Design review of a minibinder against a DUF7768 domain protein

The starting design is a helical minibinder of 78 residues that rests its first and third helices against a DUF7768 domain-containing protein from Eubacteriales.

Target: MHDAMKAYHESWERELDRQFLKNDRYRKRAYICSPLSGSTAEEELNNIWCARAYMLYARTMLGYLARAPHAYLPMLLCDHVAAERALALQFGLQLLEQSEVLLICGDRISRGMKGEIHHAAQLGIPIIVYCEDLYLDVRKLATRAGADKKLVAMDETHPALASNEPGTDRSWEVRCLA

Starting design: MRKRPYSLEELKELAAGILGYEPSADTAEDLLEEVQEALDNEEDEAIKKDGVFGKVAVLLIEVVKDSIDAQKEKNKKK

Predicted structure:
């Protein structure tokens, strides 16, 4: 992508954001399913930044009302306080129950994601996988939870949703949340 | 407790995640009103005070109020 194409693409994205955000209630509701926990605080922050990137991409490029509670709830709730962690988990479960599609983002499946895949499969919520290497694992998890195998689909056309890179805008506000 | 007040963009992102739509507010004061109106709307069962979304919305309201107050304190130092 050359500079002229990049500048055009970024301008178009900003206009799409404005239009889509004004009409969010008419868009299909999507739950972003991606890793959060890591072995270090830096890894967890990177996972939070990636979740924000996936959410933004799904909203602007795919037209979803995309929600990723692990991208924003850590700004309000402390995972080290049991009551706040419980509230965050309940929030995520209720949000998933209101969702129309589960989007599997990133390049690995964490234990928390397995629970979300299981729950979505039991509810009959379609699941879309963006990383080819995860497709068979996600399908196995969903079918073990009772779903038909066609509930899980693969979409190879959006590599940004399969990446662990948080995107070029990761520095604008998140670095202050340590 | 947060060390610095959140920006309006950060506050709107939090609100959108809770409300399910992008707030139209242009200031933190307008955002506070918009979230409070959504919380007070008894027709929206998803954002009831006693529910999970309502409890998180109350926390958001506190954060928005803190951001407004922090800006007012900054403006009072002359």

On binder helix 1, L14 lies against target Y72, M75 and L76, while E13 pairs with target R52. On helix 3, V52, F53, K55 and V56 cover a patch formed by target L87, Q90, F91, Q94, L95 and Q98. Near the binder's N-terminus, Y6 holds target M75 and R4 pairs with target E173. All structures and binding outcomes here come from computation, not measurement. Each mutant is made from, and compared with, the best design so far, called the incumbent. Mutations are always in the binder.

1. I18→L/V52→P. I18 grazes target R67, Y72, L76 and F91, and V52 rests on target Q90, F91 and Q94. The pair is predicted to be neutral, and the starting design stays. L18 packs against target F91 and makes a backbone hydrogen bond to target R67. P52 keeps valine's partners, suggesting that another compact nonpolar residue can serve there.

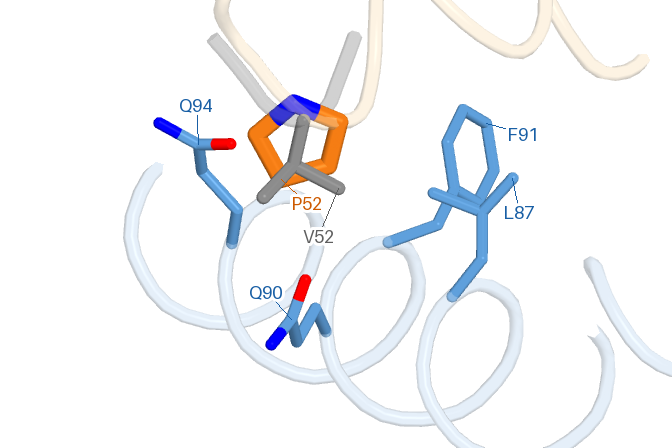
V52→P beside target L87, Q90, F91 and Q94, with the old side chain gray, the new one orange and target residues blue. In every panel, a dashed line is a polar contact in that particular model; a bond that most other predictions lack is treated as absent in the text.

2. S7→A/G17→K. S7 has no lasting target contact, while the backbone of G17 hydrogen-bonds to target Y72. Predicted affinity decreases, and both mutations are dropped. The mutant has no reliable pose. A long, positive lysine may not fit where glycine lets the helix approach closely, near target arginines.

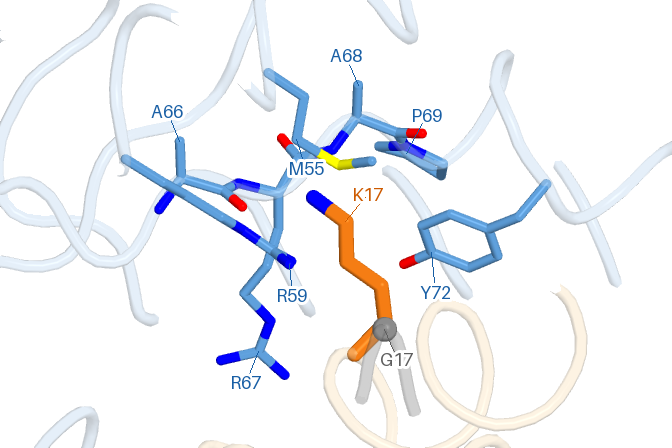
G17→K, overlaid on the incumbent's pose, with target R59, R67, A68 and Y72.

3. Y21→M/A46→Y. Both are loop residues, Y21 brushing target D24 and A46 brushing target Q98. The mutant scores far above the incumbent and replaces it. In a shifted pose, Y46 lies against target R29, L65 and R67, hydrogen-bonding to the last, and the M21 backbone bonds to target R59. Binder I18 reaches target L73, and binder E13 trades target R52 for Y72. Tyrosine plausibly suits this mixed surface, offering a ring for packing and a hydroxyl for polar partners, but the two mutations share the credit.

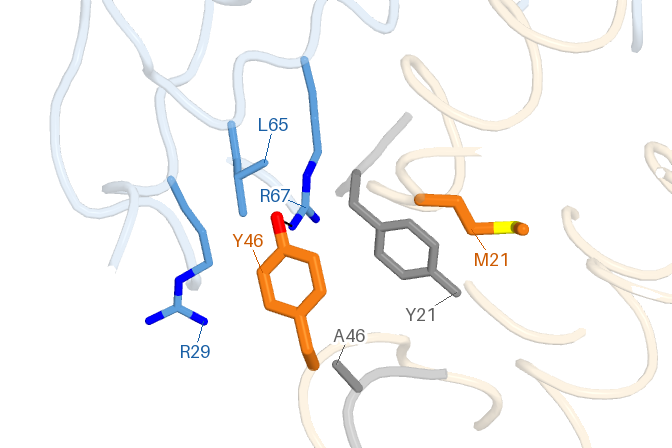
A46→Y/Y21→M with target R29, L65 and R67, the old binder overlaid on the new pose.

4. R2→K/E9→I/L14→I/E62→Q. R2 grazes target E173, E9 grazes target H9, L14 sits on target Y72, M75 and L76, and E62 has no steady partner. Predicted affinity holds level, so the incumbent remains. I14 keeps the same neighbors and the other new residues contribute little contact, consistent with a conservative swap plus peripheral changes.

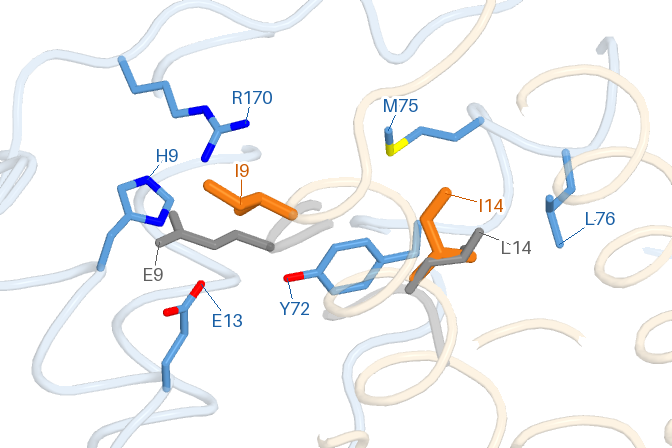
L14→I/E9→I with target H9, E13, Y72, M75, L76 and R170.

5. K12→N/E62→L. Neither original residue consistently touches the target. The mutant scores alongside the incumbent and is not kept. The replacements also stay out of contact, which probably explains the indifference. Binder E13 regains its salt bridge to target R52, while binder Y46 loses its hydrogen bond to target R67.

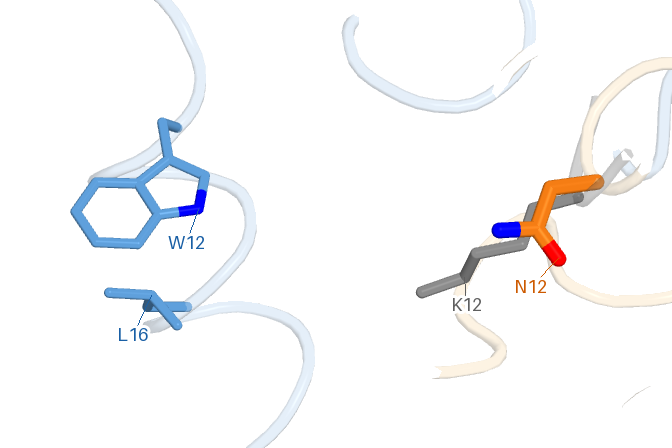
K12→N with target W12 and L16.

6. E13→L/F53→R/K55→M/L60→W. E13 contacts target L56 and hydrogen-bonds to target Y72. On helix 3, F53 covers target F91, Q94 and L95, K55 meets target L87, and L60 meets target L76. The combination is predicted to be strongly deleterious and is discarded. No dependable pose emerges. A charge on the hydrophobic patch or excess bulk at position 60 could be responsible, but the causes cannot be separated.

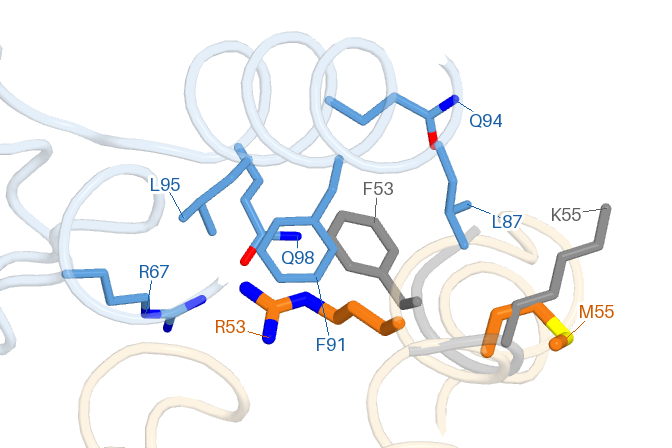
F53→R/K55→M, overlaid on the incumbent's pose, with target L87, F91, Q94 and L95.

7. L14→I/M21→E. L14 lies on target Y72, M75 and L76, and the M21 backbone bonds to target R59. Predicted affinity decreases sharply, leaving the incumbent in place. I14 preserves its contacts, but E21 only skims target R59. Binder I18 loses target L73 and L76, and binder E22 loses a salt bridge to target R27. Since I14 is tolerated in mutant 4, glutamate is the likelier cause, despite the positive residues nearby.

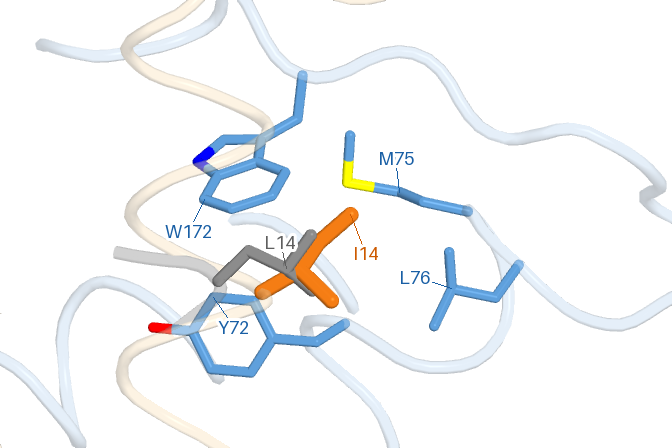
L14→I with target Y72, M75, L76 and W172.

8. R2→K/L14→I/I18→L/F53→I. R2 grazes target E173, and L14 contacts target Y72, M75 and L76. I18 touches target Y72, L73, L76 and F91, and F53 covers target F91, Q94 and L95. Predicted affinity increases, making this the incumbent. L18 adds target P69, I14 lets go of target Y72, and I53 retains the ring's partners. Binder Y46 moves from target R67 to Q98. The reshaped aliphatic side chains may fit together better. Only F53→I has not already appeared in a neutral mutant, though that does not isolate its effect.

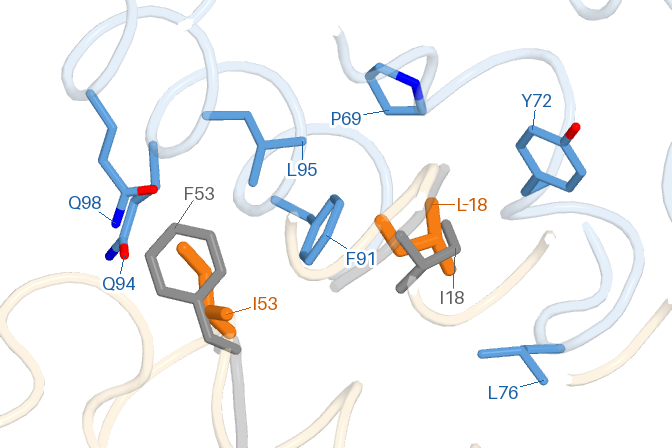
I18→L/F53→I with target P69, Y72, L76, F91, Q94 and L95.

9. E22→V/L59→A. E22 forms a salt bridge with target R27, and L59 leans on target L77. The changes are predicted to be neutral and are not adopted. Both replacements make only glancing contact, but the pose shifts and binder K3 engages target P74, M75 and L77. That gain may offset the losses.

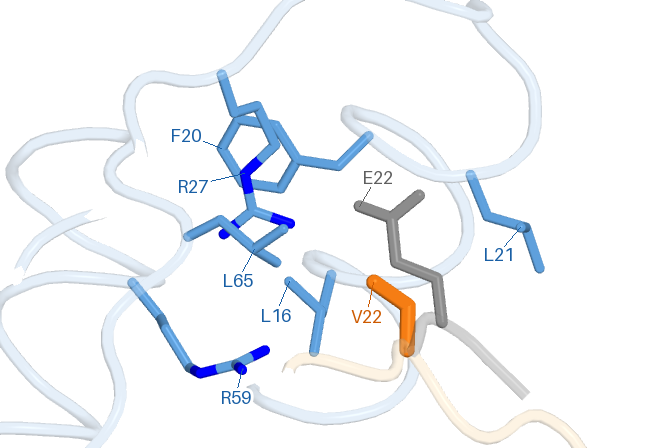
E22→V with target L21, R27, R59 and L65.

10. D44→N/V63→S. D44 is a loop residue without a steady partner, and V63 rests on target L76. The pair is predicted to be beneficial and is carried forward. N44 stays out of contact and S63 only grazes target L76, so local contacts do not explain the result. The N-terminus may contribute: binder M1 now meets target C78, and binder K3 packs against target M75 and bonds to the backbone of target P74.

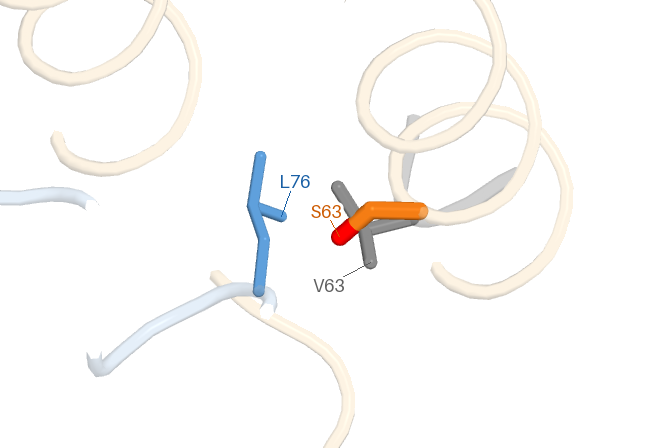
V63→S beside target L76.

11. Y6→L/E22→A. Y6 lies against target M75 and hydrogen-bonds to its backbone, while E22 pairs with target R27. The mutant scores far below the incumbent and is set aside. Both interactions disappear, as does the contact of binder M1 with target C78. Leucine lacks tyrosine's reach and hydroxyl. Because mutant 9 tolerates losing E22, Y6→L is the stronger suspect.

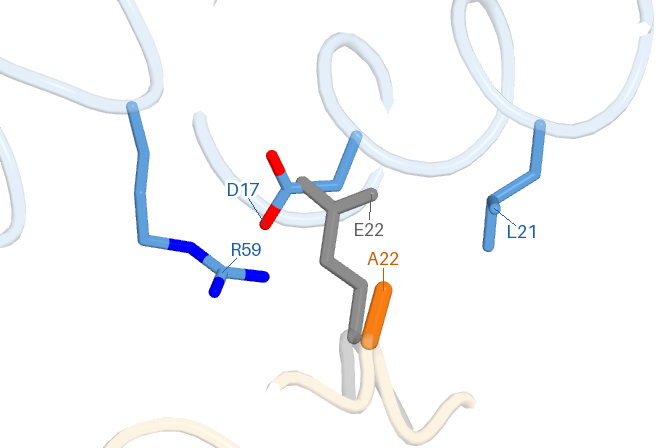
E22→A with target D17, L21 and R59, the old binder overlaid on the new pose.

12. Y6→W/L18→V/M21→E/V52→W. Y6 holds target M75, L18 sits among target P69, Y72, L73 and F91, M21 now only brushes target R59, and V52 covers target Q90, F91 and Q94. Predicted affinity decreases greatly, and none is kept. The pose shifts, W6 reaches target W172 but loses the hydrogen bond, V18 retains only target F91, and W52 trades target F91 for L87. Valine may underfill its site, and E21 recurs from mutant 7, so several causes are plausible.

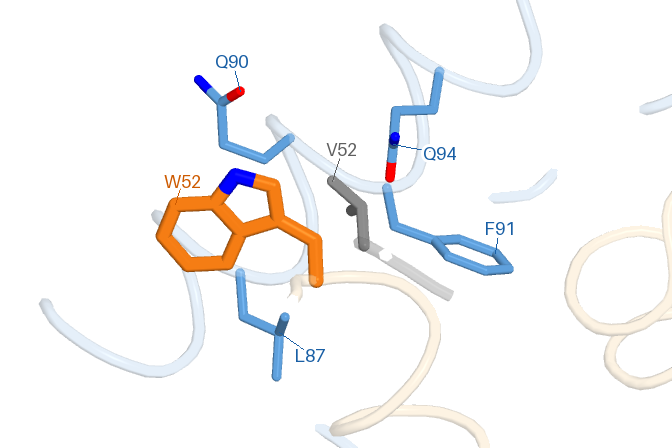
V52→W with target L87, Q90, F91 and Q94.

13. L18→W/L19→D. L18 bridges target P69, Y72, L73 and F91, while L19 grazes target R67. The pair is predicted to be highly deleterious, and the incumbent stands. D19 gains a salt bridge to target R67, but W18 keeps only target F91, and several contacts of binder M1 and K3 vanish. The indole is probably too large to seat where leucine does.

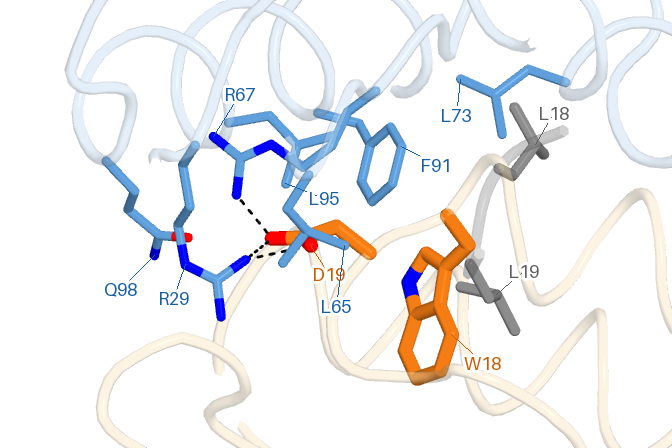
L18→W/L19→D with target R29, R67, L73, F91 and L95.

14. L19→R/Y46→R. L19 lightly touches target R67, and Y46 lies against target R29 and Q98, with a backbone hydrogen bond to the latter. This mutant falls far below the incumbent in predicted affinity and is dropped. Its placement is uncertain. Both arginines would sit near target arginines, making charge repulsion and loss of the ring reasonable explanations.

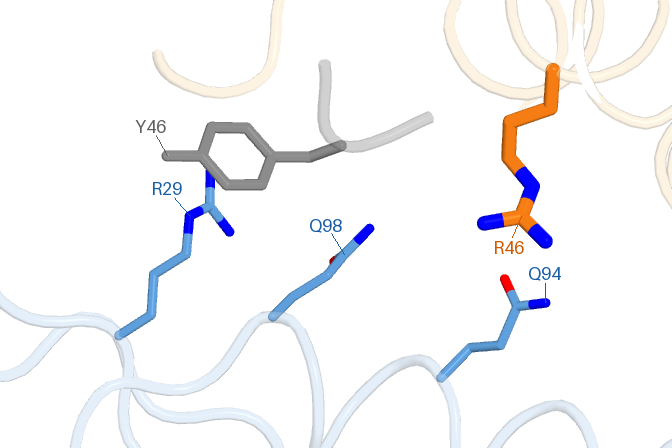
Y46→R, overlaid on the incumbent's pose, with target R29, Q94 and Q98.

15. R4→E/Y6→R. R4 skims target L177 and A178, and Y6 packs and hydrogen-bonds at target M75. Predicted affinity decreases, so neither is retained. R6 reproduces tyrosine's contacts and E4 has no steady partner, while binder M1 and K3 lose their hold on target C78, P74 and M75. The charge changes may unsettle the N-terminal segment.

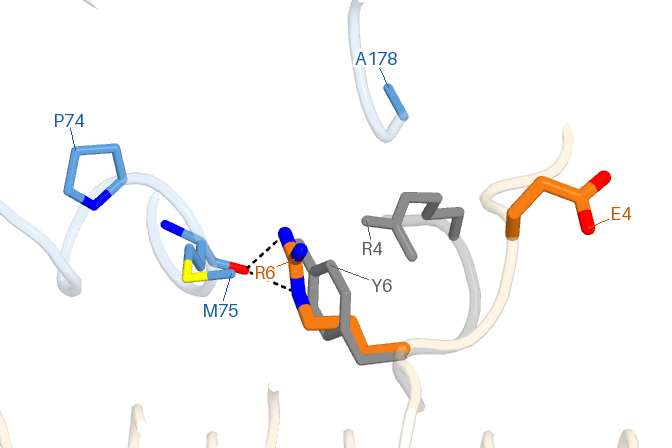
Y6→R/R4→E with target P74, M75 and A178, the old binder overlaid on the new pose.

16. A16→V/L18→Y. The A16 backbone bonds to target R59, and L18 contacts target P69, Y72, L73 and F91. The mutant scores far below the incumbent and is discarded. V16 packs against target M55 and R59 without the hydrogen bond. Y18 keeps leucine's partners, adds target L76 and bonds to the backbone of target Y72 and L73. These richer contacts do not explain the decline, though added bulk could strain the fit, and binder K3 loses its bonds to the target backbone.

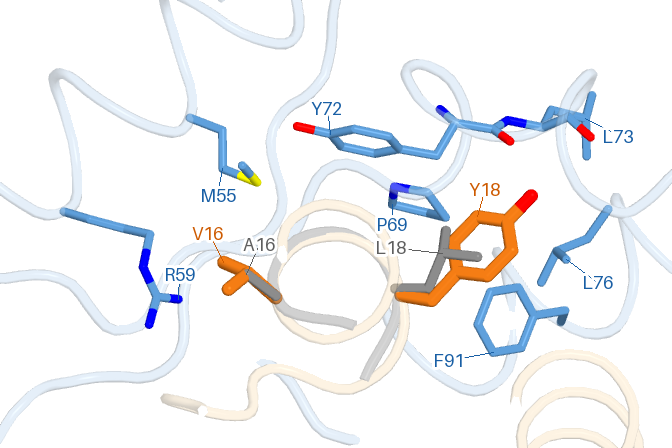
L18→Y/A16→V with target M55, R59, P69, Y72, L73, L76 and F91.

17. E13→W/I14→Y/G17→S/E22→R. E13 rests on target Y72 and I14 on target M75 and L76. G17 shares a backbone hydrogen bond with target A68, and E22 pairs with target R27. The set is predicted to be strongly deleterious and is not adopted. The pose shifts, W13 and S17 settle against target Y72, and Y14 trades target L76 for Y72. The links to target A68 and R27 are gone, as is the bond from binder A16 to target R59. Larger side chains probably displace helix 1.

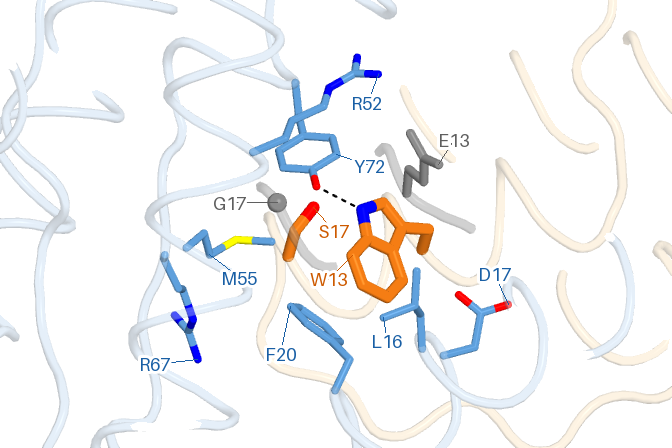
E13→W/G17→S with target D17, M55, R67 and Y72.

The best design is mutant 10, which carries R2→K/L14→I/I18→L/Y21→M/D44→N/A46→Y/F53→I/V63→S. Its predicted affinity is far above that of the start, and its interface is modelled with confidence.

Best design: MKKRPYSLEELKEIAAGLLGMEPSADTAEDLLEEVQEALDNEENEYIKKDGVIGKVAVLLIESVKDSIDAQKEKNKKK

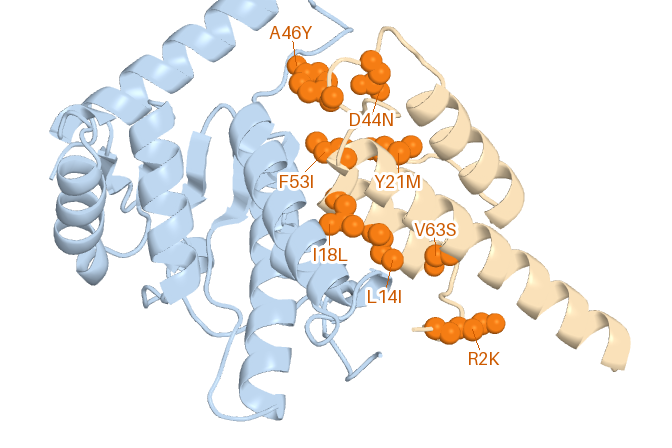
The whole complex, with the target pale blue, the binder pale orange and side chains that differ from the start as orange spheres.

The predictions favor medium-sized aliphatic side chains over the target's hydrophobic center: binder I14 on target M75 and L76, L18 among target P69, Y72, L73 and F91, and V52, I53 and V56 around target F91. They favor keeping binder A16 and G17 small, where the backbone bonds to target R59 and A68. At the edges they favor tyrosine at binder 6, against target M75, and at 46, against target R29 and Q98, along with methionine at 21 and an N-terminus lying along target P74 to C78. Binder positions 2, 9, 12 and 62 appear permissive. Every mutation comes in a group, so warnings are inferences, but the predictions disfavor aromatics or valine at 18, bulk along the contact face of helix 1, glutamate at 21, and positive charge at 17, 19, 46 or 53. They also disfavor trading a close fit for an extra salt bridge or hydrogen bond.